The target is a tetracycline repressor TetR C-terminal domain-containing protein from Pseudonocardiaceae.

Target sequence: MKPGSDPVSPELREGIALLAAYLLSSGRRLLEETPGYALYRLLEGARRALELLETAGEATPDLVAVRSQLDGVVFGPPADRDFATLLDNLCAGLVTALTQPDTAAEPAP

Starting nanobody binder, numbered sequentially along the chain: QVQLVESGGGLVQAGGSLRLSCAASGRTDGTFAMGWFRQAPGKEREFVAVVGLQLGSTDYAHSVKGRFTISRDNAKNTVYLQMNSLKPEDTAVYYCAVKRFRDGDFTWEYWGQGTQVTVSS

Here is the predicted structure of the unmutated complex.
């Protein structure tokens, strides 16, 4: 057994499988939906992926910030948004988060 | 809870016009779209029109395309249904509804009490 080599927890493994199922079922639904539905289904998929990292204790504060922004779009009140700009900013936020020094996510106040 | 109040219904001659309004109040979190359904006596409730609250996209039942126009005012949490070239077949109670995105899926969740539209020939 090699030191530092931990298996993926059963909870994380299940979470990833459920995310895959969500994405597959979303693709099936999109065959019958107008394009606006696709945007929200993809935003929710991204939100769930980042939530899995948080649940596993692997999310940095910058990753939590991206997930929090996704919460605001998916669960928040309607707002007039430039979604092209929003998506570009979210992607840039992920790039920034992936290049930051690793820091444990801080608990909510 | 979202509360929906329809207004603008009434009696109108065939070929005439009406404009329905639906004001939403309460918690609007997670609201994806608002729309209109109608129900004539003895028939099932049917879809009429929908407008997306974020992207502004619209869709219509085939029977009303070209005659009805749905629009929104997000600042007032209100949607409108402009109904032109009305026919006796448009006679129904018109219901406003909210479509929410929740737990990865879309559902029509909140419904108004309805407003009567009567088109006489």
């Amino acid at each position: 057994m090699k030191p530092g080599s931990d298996p993926v927890s059963p909870e994380l493994r299940e979470g990833i499988a459920l995310l895959a199922a969500y994405l597959l079922s979303s693709g099936r639904r999109l065959l019958e939906e107008t394009p606006g539905y696709a945007l929200y289904r993809l935003l929710e998929g991204a939100r769930r992926a980042l939530e899995l990292l948080e649940t596993a204790g692997e999310a940095t504060p910058d990753l939590v910030a991206v997930r929090s922004q996704l919460d605001g779009v998916v669960f928040g009140p309607p707002a007039d948004r430039d979604f092209a700009t929003l998506l570009d900013n979210l992607c840039a936020g992920l790039v920034t988060a992936l290049t930051q020094p690793d820091t444990a996510a801080e608990p909510a106040p | 809870q979202v509360q929906l109040v329809e207004s603008g219904g009434g009696l109108v001659q065939a070929g005439g016009s009406l404009r329905l309004s639906c004001a939403a109040s309460g918690r609007t979190d997670g609201t994806f779209a608002m729309g209109w359904f109608r129900q004539a006596p003895g028939k099932e409730r049917e879809f009429v029109a929908v407008v997306g609250l974020q992207l502004g996209s619209t869709d219509y039942a085939h029977s009303v395309k070209g005659r009805f126009t749905i629009s929104r005012d997000n600042a007032k949490n209100t949607v409108y249904l402009q109904m032109n070239s009305l026919k006796p077949e448009d006679t129904a109670v018109y219901y406003c509804a909210v479509k929410r995105f929740r737990d990865g899926d879309f559902t029509w969740e909140y419904w108004g009490q309805g407003t009567q539209v009567t088109v006489s020939s």

All structures and outcomes here are model predictions, not experimental results.

With threonine in place of Phe32 and methionine in place of Gln54, how does the binder compare with the starting design?

Prediction: It binds far worse, with no reliable pose. In CDR1, Phe32 packed against the target's helical Gly36, Tyr37 and Tyr40. In CDR2, Gln54 hydrogen-bonded to the target's Tyr40, Arg81 and Ala79 backbone. Threonine covers less surface and methionine lacks the amide, so either could be responsible.

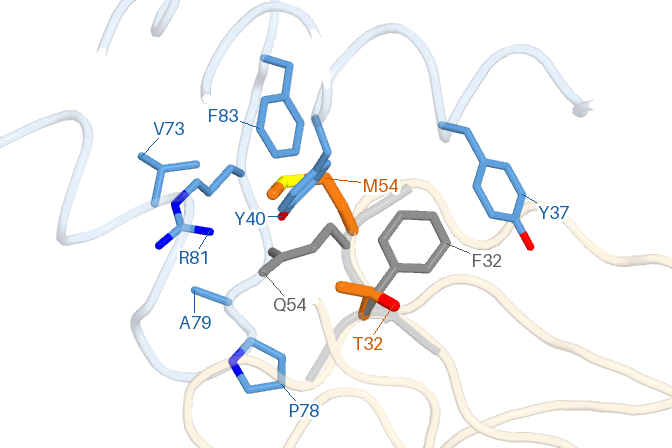
Binder Thr32 and Met54 overlaid on the earlier pose near target Tyr37, Tyr40 and Arg81, with old side chains gray, new ones orange and target residues blue. Throughout, dashed lines are the polar contacts of just the one model drawn; the description keeps to bonds found in a majority of the models.

Could glutamate in place of Gln54 give the binder a tighter hold?

Prediction: No, a much looser one. Glutamate keeps glutamine's shape and might pair with the target's Arg81, but it cannot donate the amide's hydrogen bonds. No credible pose emerges in this sequence, and the contacts do not explain why.

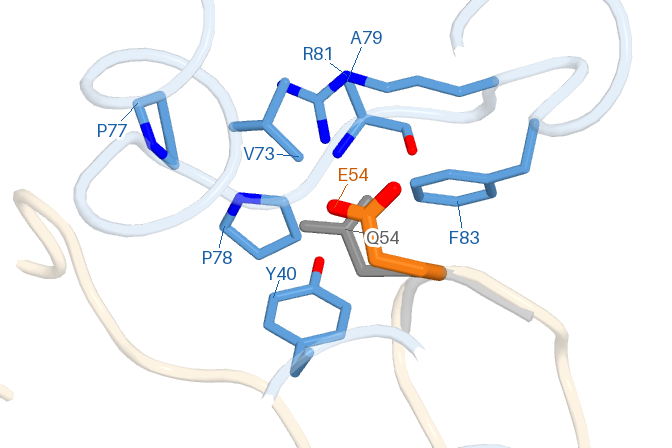
Binder Glu54 overlaid on the earlier pose near target Tyr40, Ala79 and Arg81.

Does the binder lose affinity with leucine in place of Phe32 and valine in place of Gln54?

Prediction: Yes, a great deal, and its placement becomes uncertain. Leucine offers the target's tyrosines no ring, and valine cannot make Gln54's side-chain hydrogen bonds. The two effects cannot be separated.

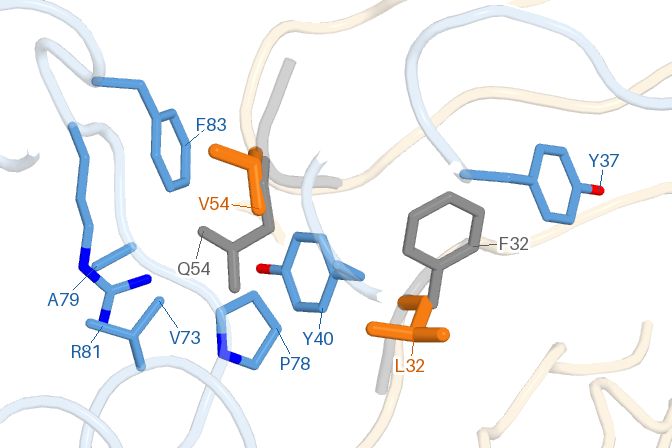
Binder Leu32 and Val54 overlaid on the earlier pose near target Tyr37, Tyr40 and Arg81.

How do serine in place of Thr31 and methionine in place of Phe32 rate as changes to the binder?

Prediction: Very harmful, most likely, with no dependable pose. Serine lacks the methyl group of Thr31, which rested on the target's Pro78, while flexible methionine replaces a rigid ring. Thinner packing across CDR1 is a possible cause.

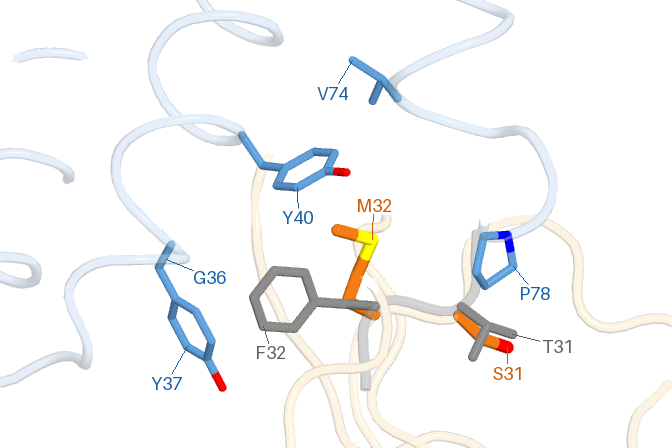
Binder Ser31 and Met32 with target Tyr37, Tyr40 and Pro78.

What is the verdict on methionine in place of the binder's Leu55 and glutamine in place of its Lys99?

Prediction: Favorable, with stronger binding. Met55 keeps leucine's packing on the target's Leu39 and Phe83. In CDR3, Gln99 keeps lysine's hydrogen bond and packing with target Tyr37, and the binder's Gly104 gains a backbone hydrogen bond to target Tyr22. Methionine may fit more flexibly, or losing a positive charge may suit this arginine-bearing surface. Both substitutions are carried forward.

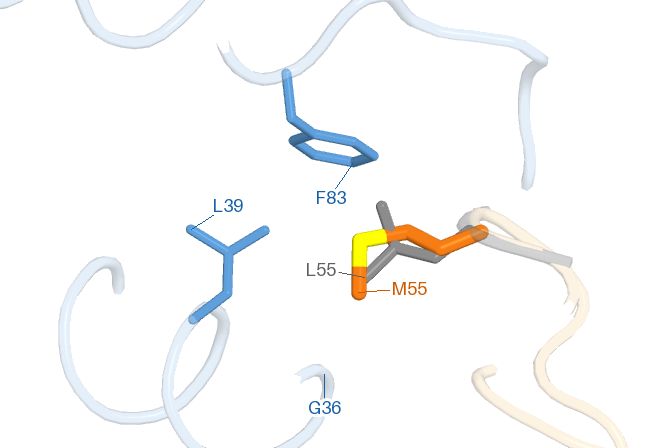
Binder Met55 with target Gly36, Leu39 and Phe83.

Should serine in place of Asp29 and aspartate in place of Glu109 leave the binder's hold intact, or change it?

Prediction: Leave it intact. Binder position 29 only grazes the target's Phe75, Gly76 and Pro77 before and after, and position 109 has no lasting contact, so little seems to be at stake. Neither substitution is kept.

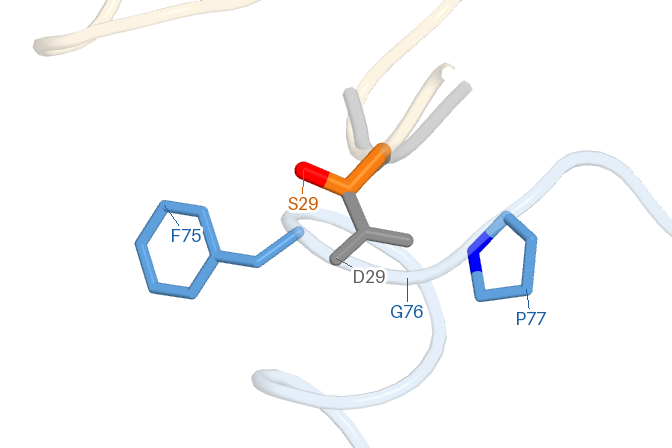
Binder Ser29 with target Phe75, Gly76 and Pro77.

With threonine in place of Asp29 and tryptophan in place of Phe106, how does the binder compare with the best design so far?

Prediction: It binds far worse, without a settled pose. Phe106 in CDR3 lay against the target's Tyr37, Tyr40 and Arg41, where a larger ring may not fit. It is the likelier cause, given how peripheral Asp29 was, but this step does not isolate it.

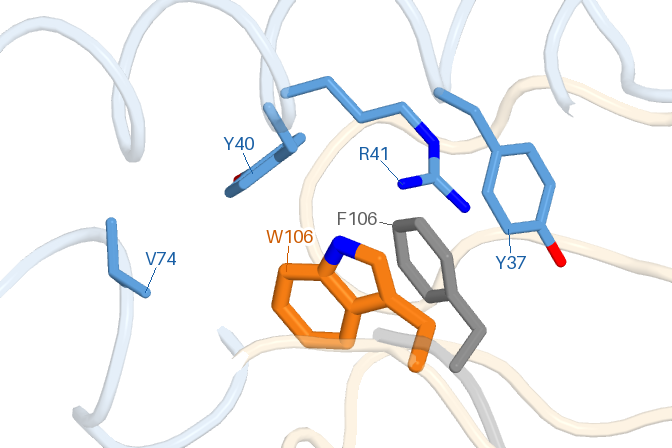
Binder Trp106 with target Tyr37, Tyr40 and Arg41.

Could glutamate in place of Gln54 tighten the hold of the binder carrying Met55 and Gln99?

Prediction: Yes, a tighter hold. The hydrogen bond to the target's Arg81 becomes a salt bridge. Glu54 still hydrogen-bonds to target Tyr40 and the Ala79 backbone and packs on Pro78 and Phe83, while binder Lys76 gains a salt bridge to target Asp80. The same substitution fared badly earlier, so its value apparently depends on Met55, Gln99 or both. Glu54 is kept.

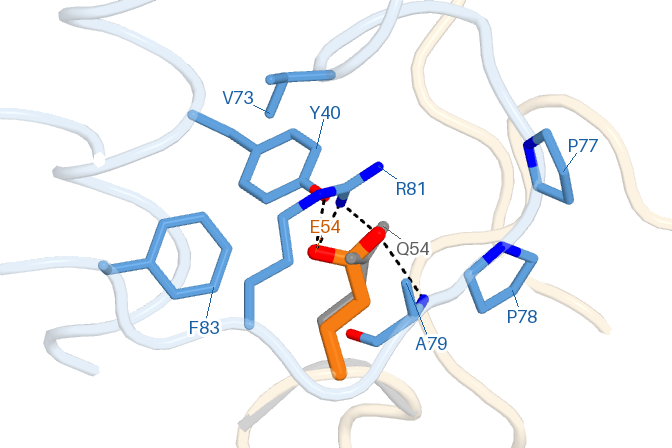
Binder Glu54 with target Tyr40, Ala79, Arg81 and Phe83.

Does the binder lose affinity with tyrosine in place of Phe32, histidine in place of Leu53 and tryptophan in place of Asp103?

Prediction: Yes, sharply, and no clear pose remains. Tyrosine adds a hydroxyl where Phe32 met the target's helix, histidine brings polarity where Leu53 met target Pro78, and tryptophan adds bulk where Asp103's backbone bonded to target Arg48. Any of these could disturb the fit.

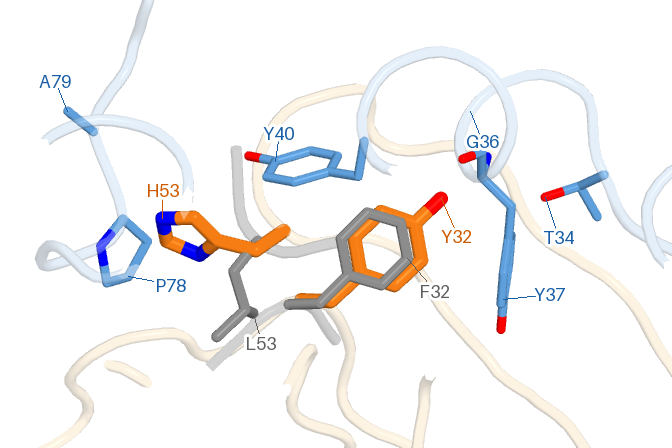
Binder Tyr32 and His53 with target Tyr37, Tyr40 and Pro78.

How does arginine in place of the binder's Thr58 rate?

Prediction: Very harmful, most likely, leaving the pose unresolved. Thr58 only brushed the target's Thr34, so lost contacts hardly explain this. A long, charged side chain might unsettle CDR2.

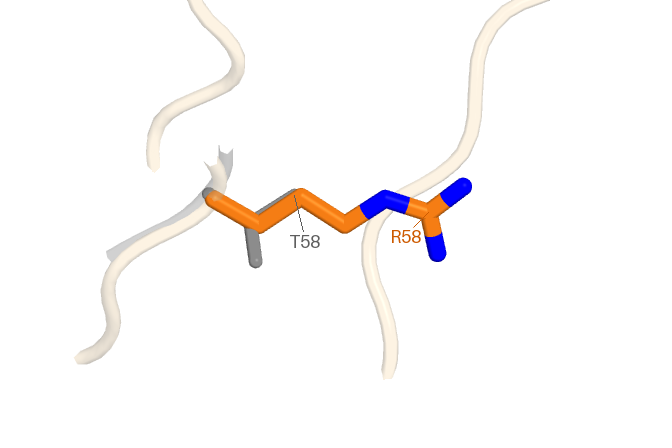
Binder Arg58 overlaid on the earlier pose, with no target residue close enough to draw.

What is the verdict on serine in place of the binder's Asp29 and asparagine in place of its Phe101?

Prediction: Unfavorable, with much weaker binding and no trustworthy pose. Phe101 in CDR3 packed against the target's Tyr40, Glu44 and Val74, which small, polar asparagine would cover poorly. Ser29 was tolerated in an earlier step, so suspicion falls on losing the ring.

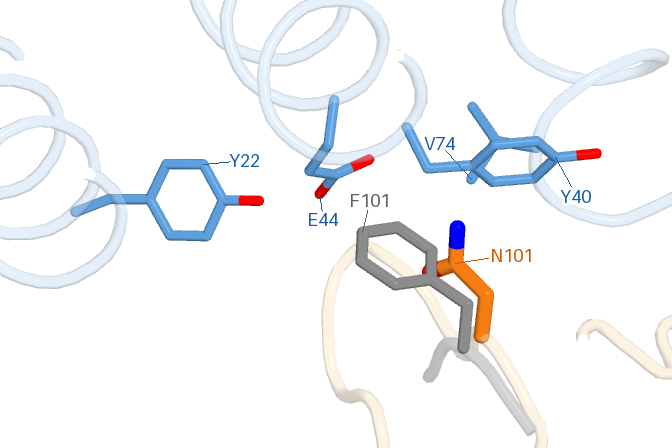
Binder Asn101 overlaid on the earlier pose near target Tyr40, Glu44 and Val74.

Should isoleucine in place of the binder's Ser57 leave binding intact, or change it?

Prediction: Change it, much for the worse, with no reliable placement. Ser57 in CDR2 made only glancing contact with the target's Thr34. The contacts offer no explanation for so large a loss in this sequence.

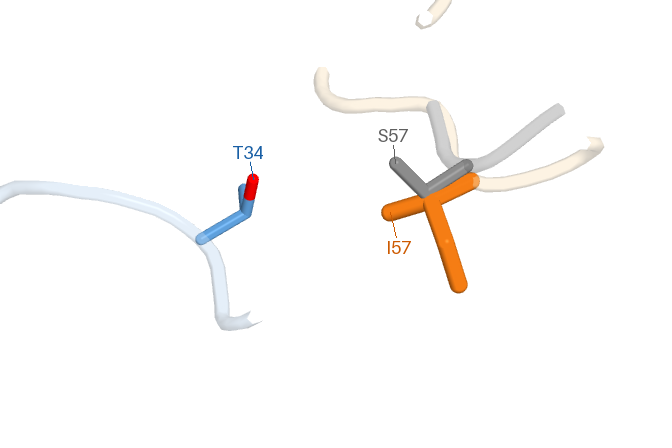
Binder Ile57 overlaid on the earlier pose near target Thr34.

With valine in place of Gly104 and isoleucine in place of Phe106, how does the binder compare with the best design so far?

Prediction: It binds far worse and finds no convincing pose. Gly104's backbone hydrogen-bonded to the target's Tyr22, and valine may restrict the loop shape that allowed this. Isoleucine also removes the ring against target Tyr37, Tyr40 and Arg41. Either could be costly.

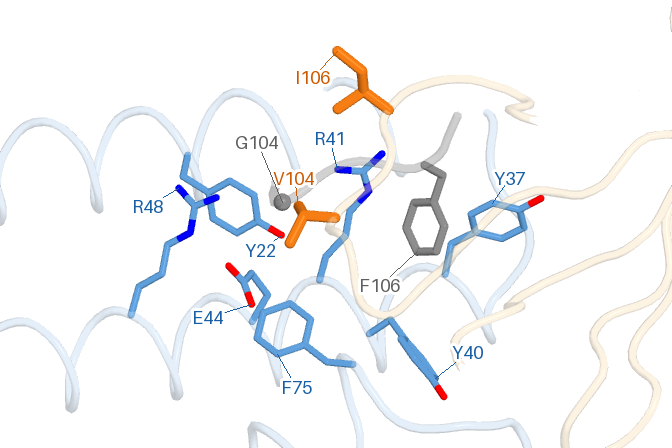
Binder Val104 and Ile106 overlaid on the earlier pose near target Tyr22, Tyr37, Tyr40 and Arg41.

Could isoleucine in place of Thr31 give the binder a tighter hold?

Prediction: No, a much looser one. Both side chains only skim the target's Pro78 here, so the added hydrophobic bulk gains no packing. The contacts leave the drop unexplained.

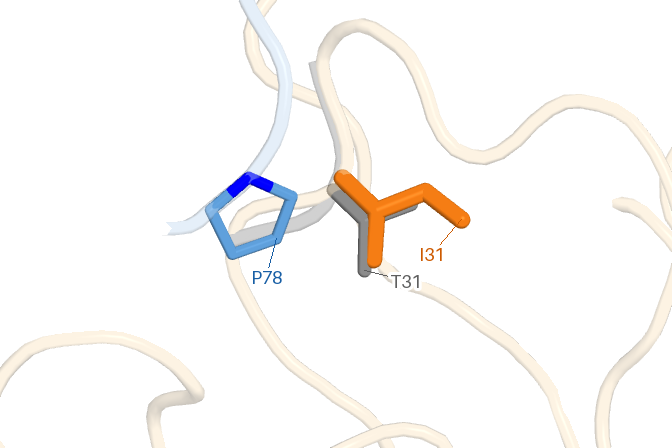
Binder Ile31 with target Pro78.

Does the binder lose affinity with valine in place of Phe32 and leucine in place of Gly52?

Prediction: No, it gains affinity. Val32 keeps only the contact with the target's Tyr40, but Leu52 in CDR2, where glycine had no steady contact, takes over target Gly36 and Tyr37. Binder Met55 also regains packing on target Leu39, and Gly104 a backbone bond to target Arg41. The pair looks complementary, with leucine filling space the ring vacates, though neither is tested alone. Both are carried forward.

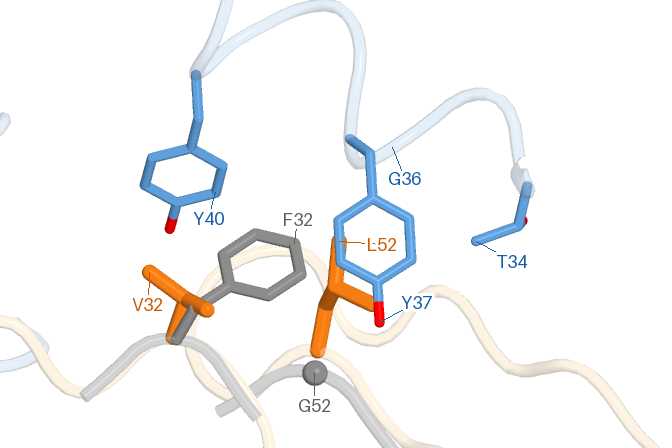
Binder Val32 and Leu52 with target Gly36, Tyr37 and Tyr40.

How do methionine in place of the binder's Thr31 and tryptophan in place of its Val32 rate?

Prediction: Very harmful, most likely, and the binder sits differently. Met31 loses threonine's packing on the target's Pro78, while Trp32 meets target Arg41 and Glu44 instead of Tyr40. With Leu52 present, there may be no room for so large a ring.

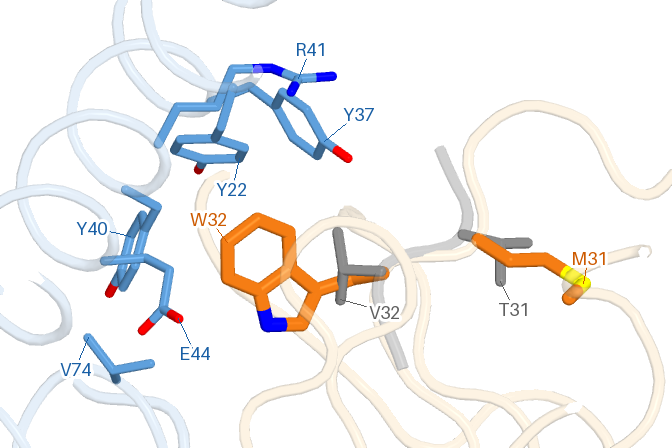
Binder Met31 and Trp32 with target Tyr40, Arg41 and Glu44, the old binder overlaid on the new pose.

What is the verdict on isoleucine in place of the binder's Val50 and isoleucine in place of its Glu54?

Prediction: Unfavorable, with far weaker binding and an uncertain pose. Val50 scarcely reached the target's Tyr37, whereas Glu54 bonded to target Arg81 and the Ala79 backbone. Isoleucine can make neither bond, so position 54 is the likelier cause.

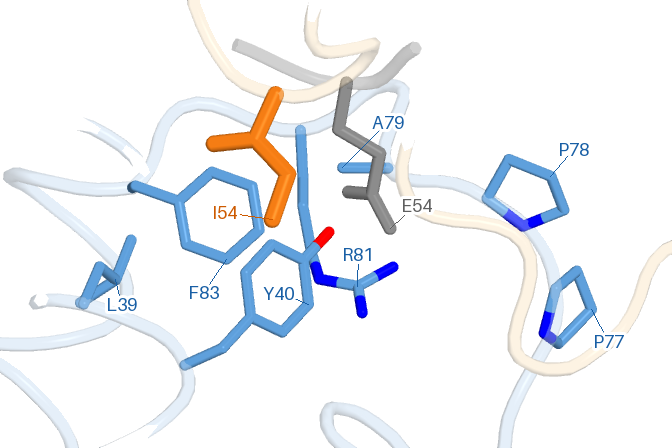
Binder Ile54 with target Tyr40, Ala79 and Arg81.

Should isoleucine in place of Thr28 and threonine in place of Ser57 leave the binder's hold intact, or change it?

Prediction: Leave it intact. Ile28 turns a light touch into packing on the target's Pro77 and Pro78, while Thr57, like serine, just grazes target Thr34 and Gly36. The extra contact at the rim seems to add little, and neither substitution is kept.

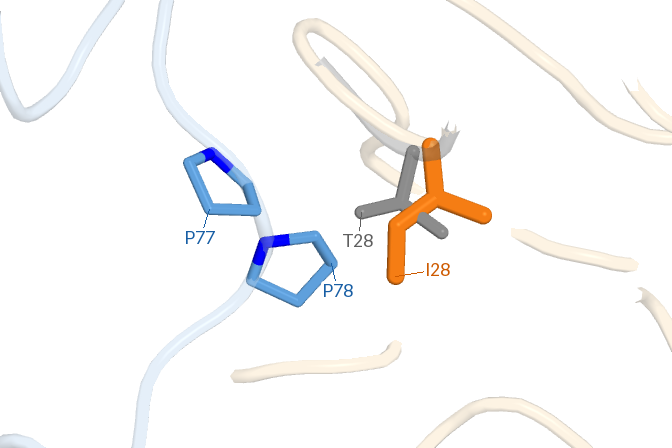
Binder Ile28 with target Pro77 and Pro78.

With tryptophan in place of Thr31, isoleucine in place of Ser57 and aspartate in place of Glu109, how does the binder compare with the best design so far?

Prediction: It binds better. Trp31 packs on the target's Pro78 as threonine did, and aromatic rings often suit proline. Ile57 remains marginal and Asp109 has no steady contact. Binder Thr28 gains packing on target Pro78, and Glu54 and Asp59 gain hydrogen bonds to target Tyr40 and Thr34, respectively. Glu54's packing on target Ala79 and the salt bridge from binder Lys76 to target Asp80 are lost. No single substitution can take the credit, though Ile57 is evidently tolerated in this setting. All three are kept.

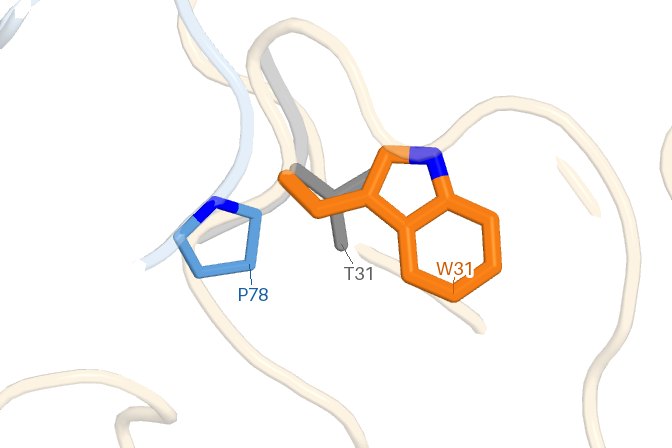
Binder Trp31 with target Pro78.

This design is the best overall, predicted to bind far better than the start, with a confidently modelled interface: QVQLVESGGGLVQAGGSLRLSCAASGRTDGWVAMGWFRQAPGKEREFVAVVLLEMGITDYAHSVKGRFTISRDNAKNTVYLQMNSLKPEDTAVYYCAVQRFRDGDFTWDYWGQGTQVTVSS

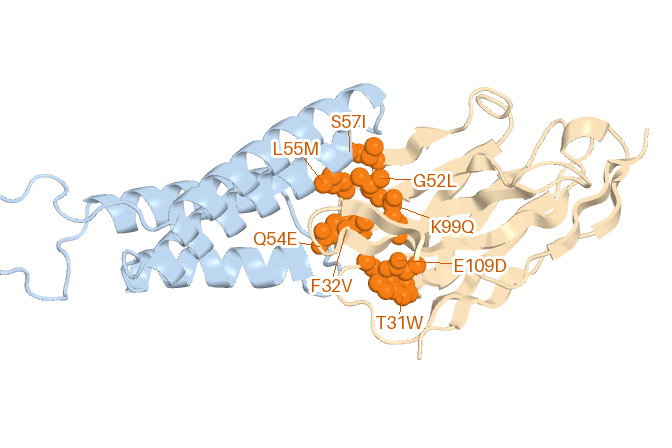
The final complex, with the target pale blue, the binder pale orange and side chains that differ from the start as orange spheres.

The predictions favor a binder that covers the target's helical Gly36, Tyr37, Tyr40 and Arg41 with well-fitted hydrophobic side chains: phenylalanines at binder positions 101 and 106, and a small Val32 paired with Leu52. Binder Gln99 adds a hydrogen bond to target Tyr37, and Met55 reaches target Leu39 and Phe83.

Along the target's loop, they favor binder Trp31 and Leu53 against Pro78, with the Gly30 backbone bonded to target Phe75 and Gly76. Acidic side chains suit the target's arginines: binder Asp105 pairs with Arg29 and Arg41, and Glu54, alongside Met55 and Gln99, pairs with Arg81. Binder Gly104 supplies a backbone bond to target Tyr22.

They argue against nonpolar residues at binder position 54, replacing Phe101, Gly104 or Phe106, and a large ring at 32 beside Leu52, although that evidence comes from combined substitutions. Arg58 and Ile31 each fare badly alone. Glu54 and Ile57 each appear in both better and worse designs, so a substitution is best judged within the sequence that will carry it.